User: The target is cytokinin riboside 5'-monophosphate phosphoribohydrolase from Oscillospiraceae.

Target sequence: MPKKYYACVYGGASTKLDDIYIKEVEKLGKLIADNNFSLVYGAGASGCMGAVARGVENNGGYVMGISPHFIESFEPIFPCDNTVMVDTMAERKTLMEKHADIFIIAPGGIGTMDEFFQVLTLKYLNRLSIPIVILNIEGFYDSLIALIDNLVKNKAVIPEITSYYDVVESVDDELLLGYFKKIKG

Starting binder sequence: SSPEDEERDRAAILFNLKKIKMVIGYAQRAVKNYKESGGAVTPETLKMKLTTYAELIVYYAQFIKDTLAK

The predicted pose of the binder on its target:
């Protein structure tokens, strides 16, 4: 029952985030399902990971989780429609990237930043041509955006780096909606 | 209610029961892993995981209750 196209969502497991982030990410899951995309994500049951998975599932969508074996002992796993177990974090990232037709960066922590910068780097190196969209709910990623701008200001990266991702403030943003339409054709 | 409505409700109930069964398995494995971890999995980690799994079971059970209350 997986759909042809996948949205890859990176997001955190923190249960301490304000409810506004959780509610918006649940709405992201609804958007993915309503556009006949499958979800591929890190298989987590908590925080924004749990939120997007519930949003997809509640709206009849398909949930694919990819998790390393060693994480299962430390984090709760969502009952995905398909759970793929891998041995390493590198395999997890590679397999998620292989399935993705769009990357969406939901609120998260260090692991989410690792995932974002890896796909941004791959895009910069012409190893990936998939859209990257930062879901900047309530300014959550304002400091990340400022960090990248400062790298450009100090000439540590090319100015074009900021063209490899988009920033939206909500799931209702026309830019995000446009990507779902464009990818399906 | 129509026969089509009854079949849809039955399918929804079975779907949620399947999810509950999966989560019960995850919870059982969490306890086993804790016992076998030699302290690598803390009591706080186990509590957090079991709390999340219990919440998921309630979540899926609520859909069953709502379907039956139609």
């Amino acid at each position: 029952m997986p759909k042809k196209y996948y949205a890859c969502v990176y997001g955190g497991a923190s249960t301490k985030l304000d409810d506004i982030y959780i509610k918006e990410v649940e709405k992201l899951g609804k958007l993915i399902a309503d556009n006949n995309f499958s979800l591929v994500y890190g298989a987590g049951a908590s925080g924004c990971m749990g939120a997007v998975a519930r949003g997809v599932e509640n709206n009849g969508g398909y949930v694919m989780g990819i998790s390393p074996h060693f994480i299962e002992s430390f984090e709760p796993i969502f009952p995905c429609d398909n759970t793929v177990m891998v041995d390493t974090m590198a395999e997890r990232k590679t397999l998620m990237e292989k399935h993705a037709d769009i990357f969406i960066i939901a609120p998260g922590g260090i692991g989410t930043m690792d995932e974002f910068f890896q796909v941004l780097t791959l895009k910069y190196l012409n190893r990936l041509s998939i859209p990257i969209v930062i879901l900047n709910i309530e300014g959550f990623y304002d400091s990340l955006i400022a960090l990248i701008d400062n790298l450009v200001k100090n000439k540590a990266v090319i100015p074009e780096i900021t063209s490899y991702y988009d920033v939206v403030e909500s799931v209702d943003d026309e830019l995000l909606l446009g990507y779902f339409k464009k990818i399906k054709g | 209610s129509s026969p089509e409505d009854e079949e849809r409700d039955r399918a929804a109930i079975l779907f949620n029961l399947k999810k509950i069964k999966m989560v019960i398995g995850y919870a059982q494995r969490a306890v086993k892993n804790y016992k076998e971890s030699g302290g690598a999995v803390t009591p706080e980690t186990l509590k957090m995981k079991l709390t999340t799994y219990a919440e998921l079971i309630v979540y899926y059970a609520q859909f069953i209750k709502d379907t039956l209350a139609k």

Advisor: Every structure and binding outcome here comes from computation rather than experiment.

User: What happens if the binder takes Y26H in helix 1 with K49L, Y53R and L56K in helix 2?

Advisor: This mutant is predicted to impair binding severely and has no reliable pose. In the parent, the starting design, these positions cover the target's E72 to P79 stretch, with K49 and Y53 hydrogen bonding to its backbone. Putting charges against the target's nonpolar P76 and F78 may be costly, but no single mutation can be blamed.

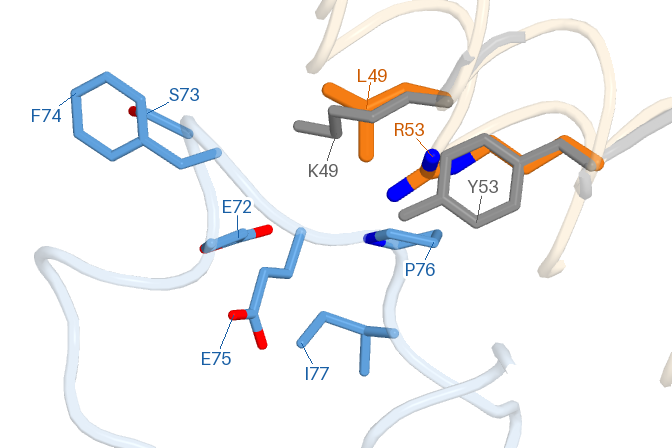
K49L and Y53R laid onto the parent's pose near target E72 to I77, with old side chains gray, new ones orange and target residues blue. Dashes in these pictures mark polar contacts in a single prediction; the text follows the consensus of the predictions, so the two can differ.

User: What about P3S, at the start of helix 1?

Advisor: P3S is computed to be favorable and joins the parent. Neither proline nor serine touches the target consistently, so the contacts don't explain the gain.

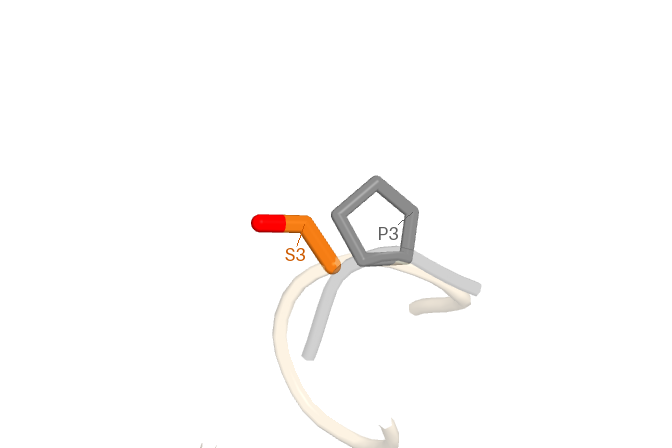
P3S, with no target residue close enough to draw.

User: And M22D, in helix 1?

Advisor: It is computed to be strongly unfavorable, and no dependable pose emerges. The parent's M22 rests against target P79. Aspartate is shorter and charged, so it probably loses that nonpolar contact and is costly to shield from water.

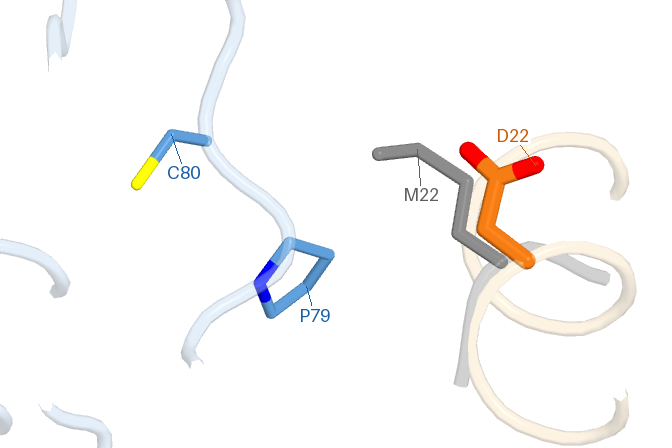
M22D laid onto the parent's pose beside target P79 and C80.

User: How do F15I, M22N, V41A and K49N fare together?

Advisor: They are predicted to impair binding. In helix 1, I15 loses the contact with target E57, and N22 only grazes target P79. The binder's loop residue A41 hardly reaches target S73. N49 keeps target E75 and P76 but lacks lysine's backbone hydrogen bonds, and binder M48 and Y59 also lose packing. The smaller side chains seem to thin the interface in several places.

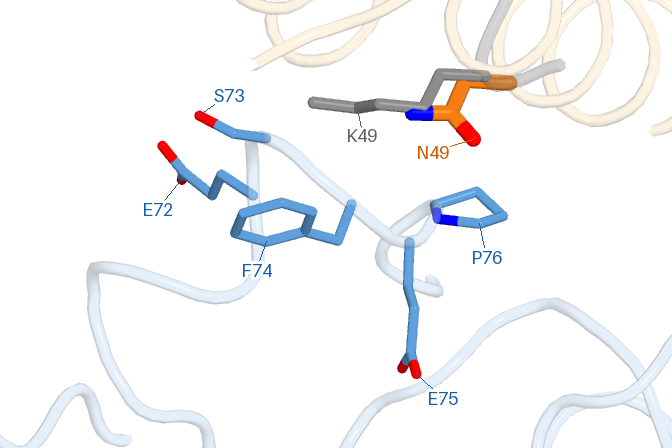
K49N beside target E72 to P76.

User: What does V41L do in the binder's loop?

Advisor: Predicted binding is essentially unchanged. Valine touches target S73, and the longer leucine also reaches F74, but that reach brings no evident benefit. The parent keeps V41.

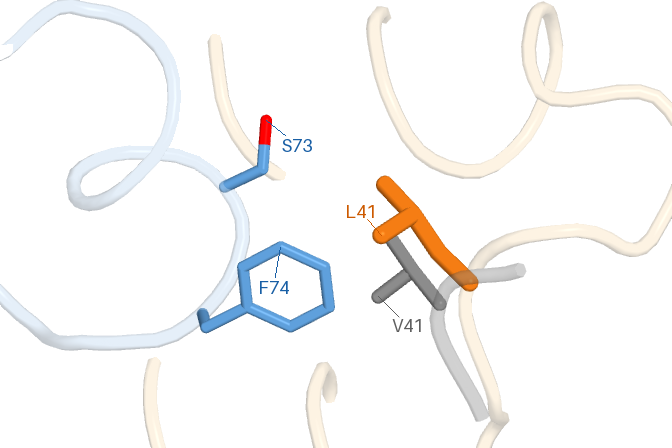
V41L beside target S73 and F74.

User: What about K21Q in helix 1 with P43D, T45I and K49L in helix 2?

Advisor: The set is computed to be highly unfavorable, leaving the pose uncertain. The parent's K21 and P43 make no lasting target contact, while T45 lies against target F74 and K49 bonds to the backbone of target E72 and S73. K49L also appears in the first mutant, but it has company both times, so the cause stays open.

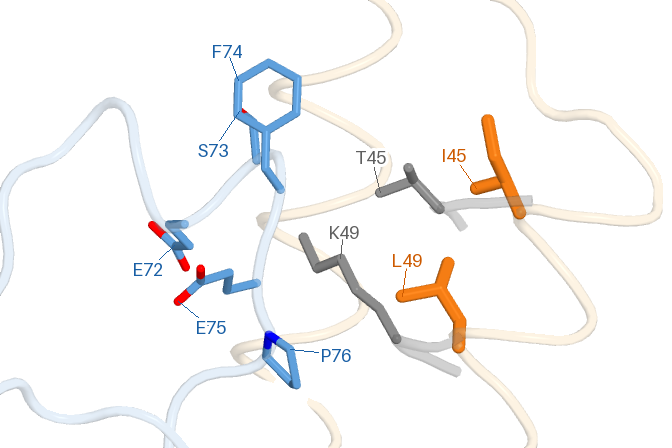
K49L and T45I laid onto the parent's pose near target E72 to P76.

User: And K49I alone?

Advisor: K49I is predicted to improve binding and is carried forward. Isoleucine gives up lysine's hydrogen bonds to the target backbone, keeps contact with E75 and P76, and adds F74. Nearby, binder N33 gains a hydrogen bond to target S73, and binder V41 reaches target F74. A compact, branched hydrophobe apparently fits this patch well enough to outweigh the lost bonds.

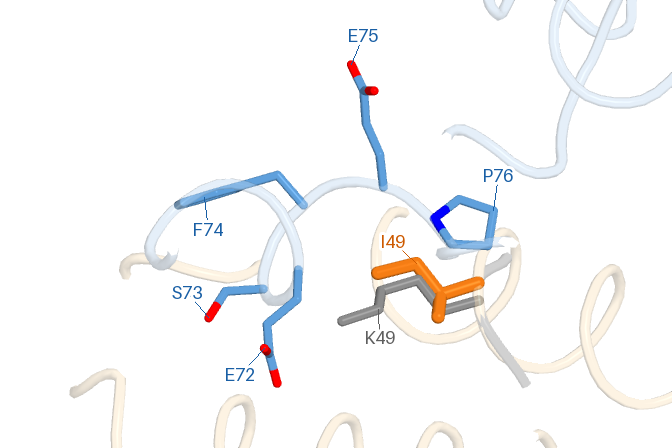
K49I beside target E72 to P76.

User: What does K65L do, late in helix 2?

Advisor: It is computed to be neutral. Neither side chain engages the target steadily, so removing the charge has little to act on, and K65 stays.

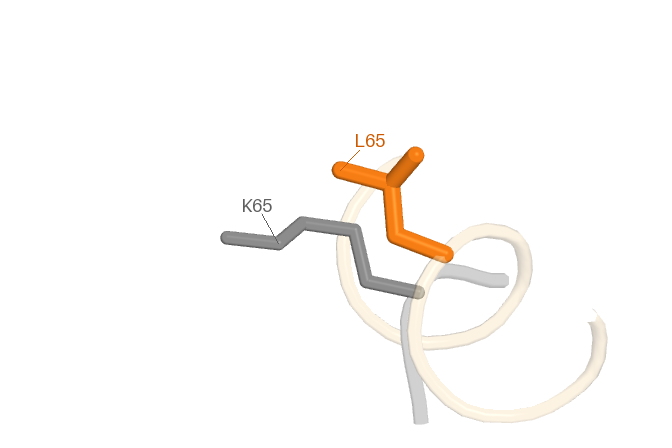
K65L, with no target residue within drawing range.

User: How about K21Q in helix 1 with T52V, Y59R and F63K in helix 2?

Advisor: This combination is predicted to improve binding and becomes the parent. Y59 and F63 lie against target R54 and N58, respectively. Their replacements each form a salt bridge with target E57 and a hydrogen bond to N58, and R59 retains the R54 contact. V52 covers target A45 and P76 as threonine does, Q21 stays off the interface, and binder M48 picks up target T15. Positive charge around the acidic E57 is a plausible explanation, though no mutation is isolated.

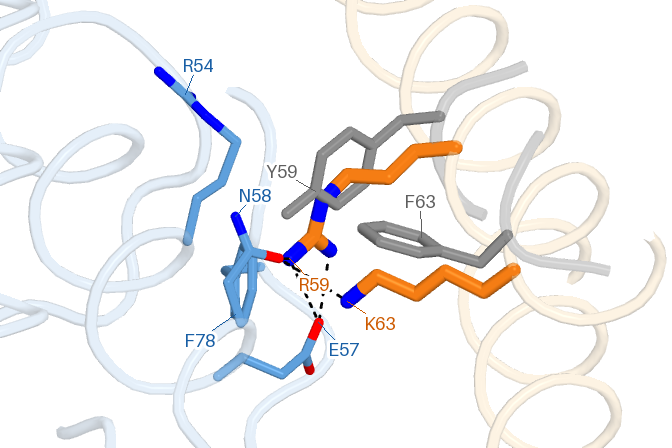
Y59R and F63K near target R54, E57, N58 and F78.

User: What comes of M22S, V23R, A40S and Y60Q?

Advisor: A large loss of binding is predicted. S22 lets go of target P79, and Q60 in helix 2 only brushes target E57 and P79, losing tyrosine's hydrogen bond to E57. R23 still touches P79 and adds a bond to the target's I77 backbone, while loop position 40 skims target F74 either way. Binder L56 gains contact with P79, but Y26 loses it. The likely problem is disruption of the nonpolar cluster around that proline.

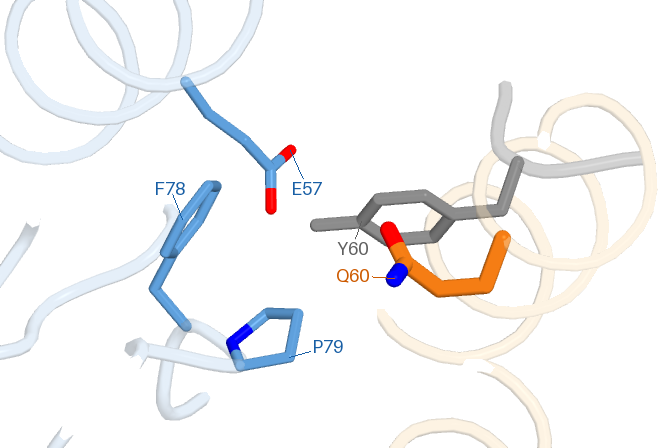
Y60Q near target E57, F78 and P79.

User: And V41I in the loop?

Advisor: The computed effect is negligible. Isoleucine touches the same target residues as valine, S73 and F74, so the extra carbon seems to add nothing. V41 remains.

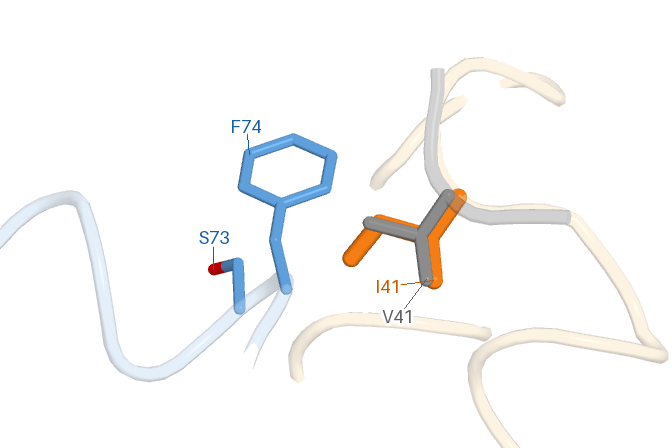
V41I beside target S73 and F74.

User: What about F15H in helix 1?

Advisor: Binding is predicted to stay about level, so the parent keeps F15. Histidine leaves target E57 and only just reaches D81, and binder K63 loses its salt bridge to E57. Neither lost contact appears essential.

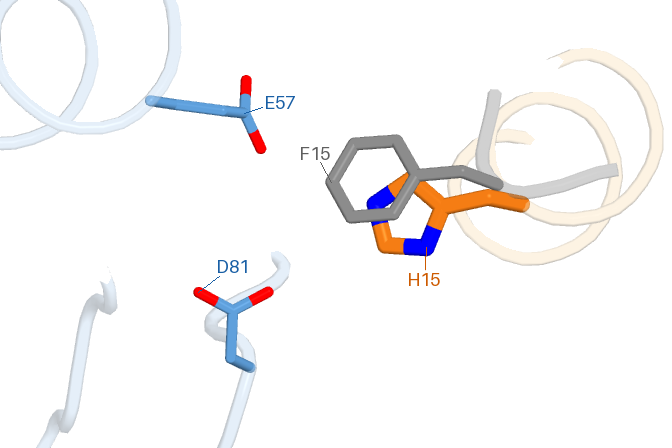
F15H near target E57 and D81.

User: How does Y26F compare, also in helix 1?

Advisor: It is computed to be neutral and is not adopted. Phenylalanine keeps tyrosine's contacts with target I77 and P79 and adds F78. This suggests that the ring does the work and the hydroxyl is dispensable.

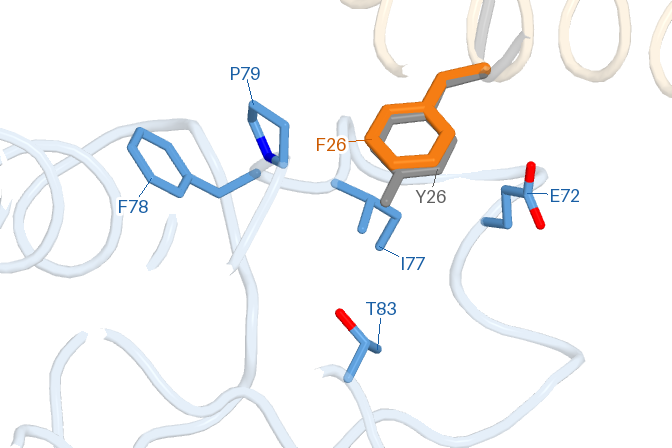
Y26F near target E72, I77, F78, P79 and T83.

User: What if N33Q, V41S, I49L and L56F are combined?

Advisor: That mutant is computed to be unfavorable. Q33 in helix 1 adds a hydrogen bond to target E72, and F56 spreads from target F78 onto A45 and P79. However, S41 and L49 both lose target F74, and binder M48, V52 and Y53 each shed some packing. Uncovering F74 may be the cost, or the bulkier F56 may displace its neighbors.

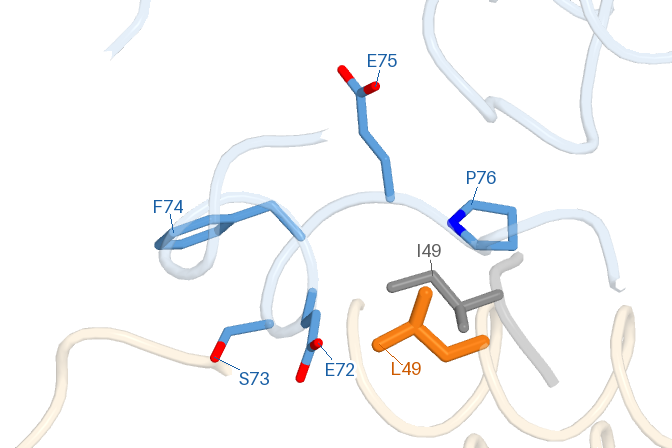
I49L beside target E72 to P76.

User: And R29N in helix 1?

Advisor: No appreciable change in binding is predicted. Arginine forms a salt bridge with target E72, whereas the shorter asparagine makes no stable contact. That charge pair seems to contribute little, though the parent retains R29.

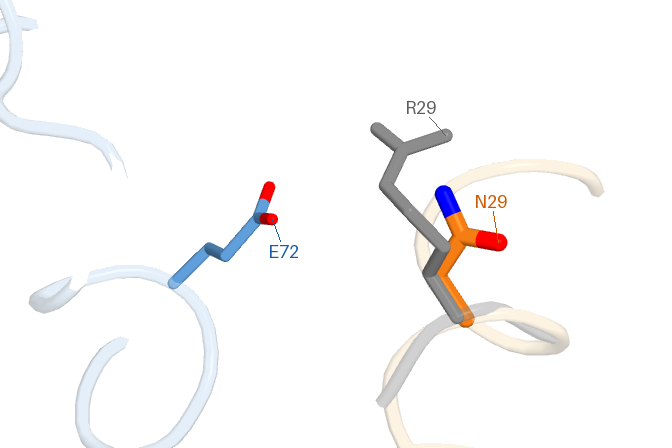
R29N near target E72.

User: What about R29K, N33L, I49F and K63R?

Advisor: Together they are predicted to impair binding. K29 preserves the salt bridge to target E72, but L33 cannot hydrogen bond to target S73, and R63 keeps target E57 while losing N58. F49 extends to target E72, yet binder V41 and T45 come off target F74. The larger ring may crowd that patch, although the lost hydrogen bonds could matter too.

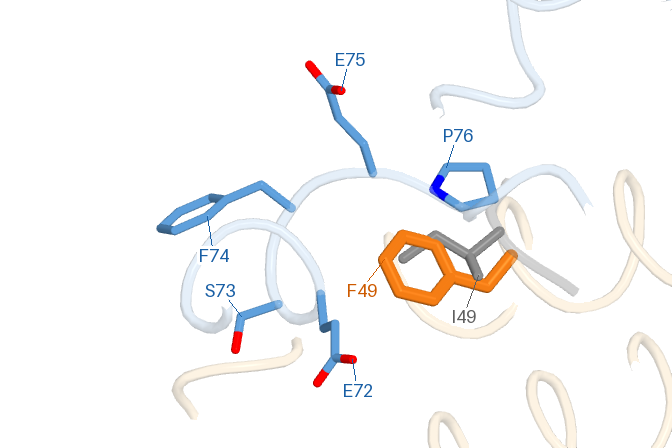
I49F beside target E72 to P76.

User: What does F15M do?

Advisor: It is computed to be neutral, and F15 stays. Methionine has no persistent target contact, and binder K63 again loses its bridge to target E57. As with histidine, the interface seems to tolerate losing phenylalanine here.

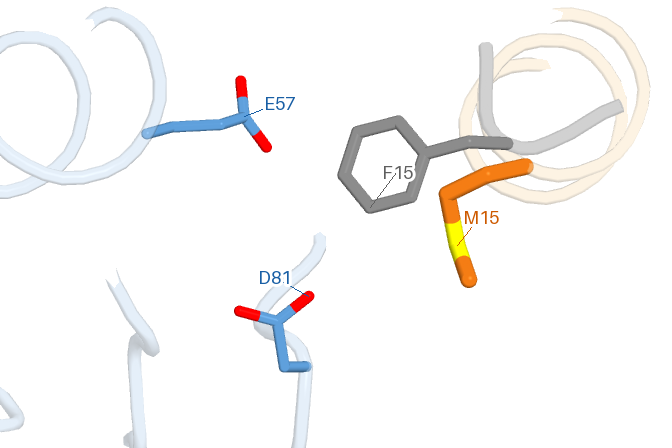
F15M near target E57 and D81.

User: Which design is best overall?

Advisor: It is the one carrying P3S, K21Q, K49I, T52V, Y59R and F63K. It is predicted to bind far better than the start, with a confidently modelled interface.

Final binder sequence: SSSEDEERDRAAILFNLKKIQMVIGYAQRAVKNYKESGGAVTPETLKMILTVYAELIVRYAQKIKDTLAK

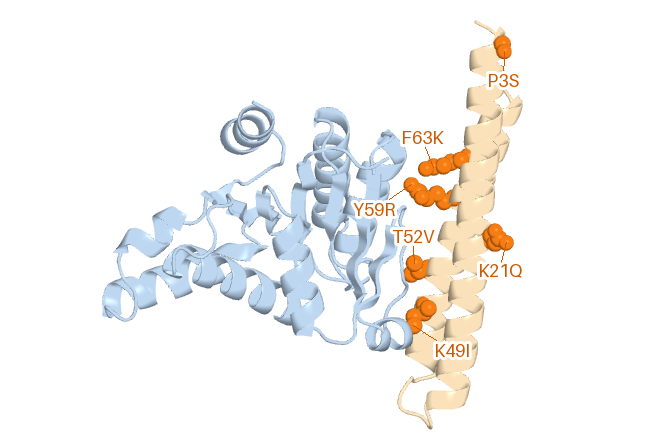
The final complex, with the target pale blue, the binder pale orange and side chains that differ from the start as orange spheres.

User: What does this target want from a binder?

Advisor: The predictions favor nonpolar cover over the target's F74 to P79 stretch. Binder M22, V23, Y26 and Y60 surround target P79, and either tyrosine or phenylalanine serves at 26. Binder M48, I49, V52 and Y53 gather on target P76, with L56 against target F78. Isoleucine is favored over lysine at 49, and valine, leucine or isoleucine suits 41.

Polar partners are favored around target E57. Binder R59 and K63 meet E57 and N58, though their predicted benefit comes only within a group of mutations. Binder Y60 hydrogen bonds to E57, and K19, never varied, bridges target E57 and D81. Binder positions 15, 29 and 65 tolerate the substitutions tried.

The clearest thing to avoid is aspartate at binder position 22. On weaker evidence from combined mutants, the predictions also disfavor small polar residues at 22 and 41, glutamine at 60, positive charges at 23, 53 and 56, and leucine, asparagine or phenylalanine at 49.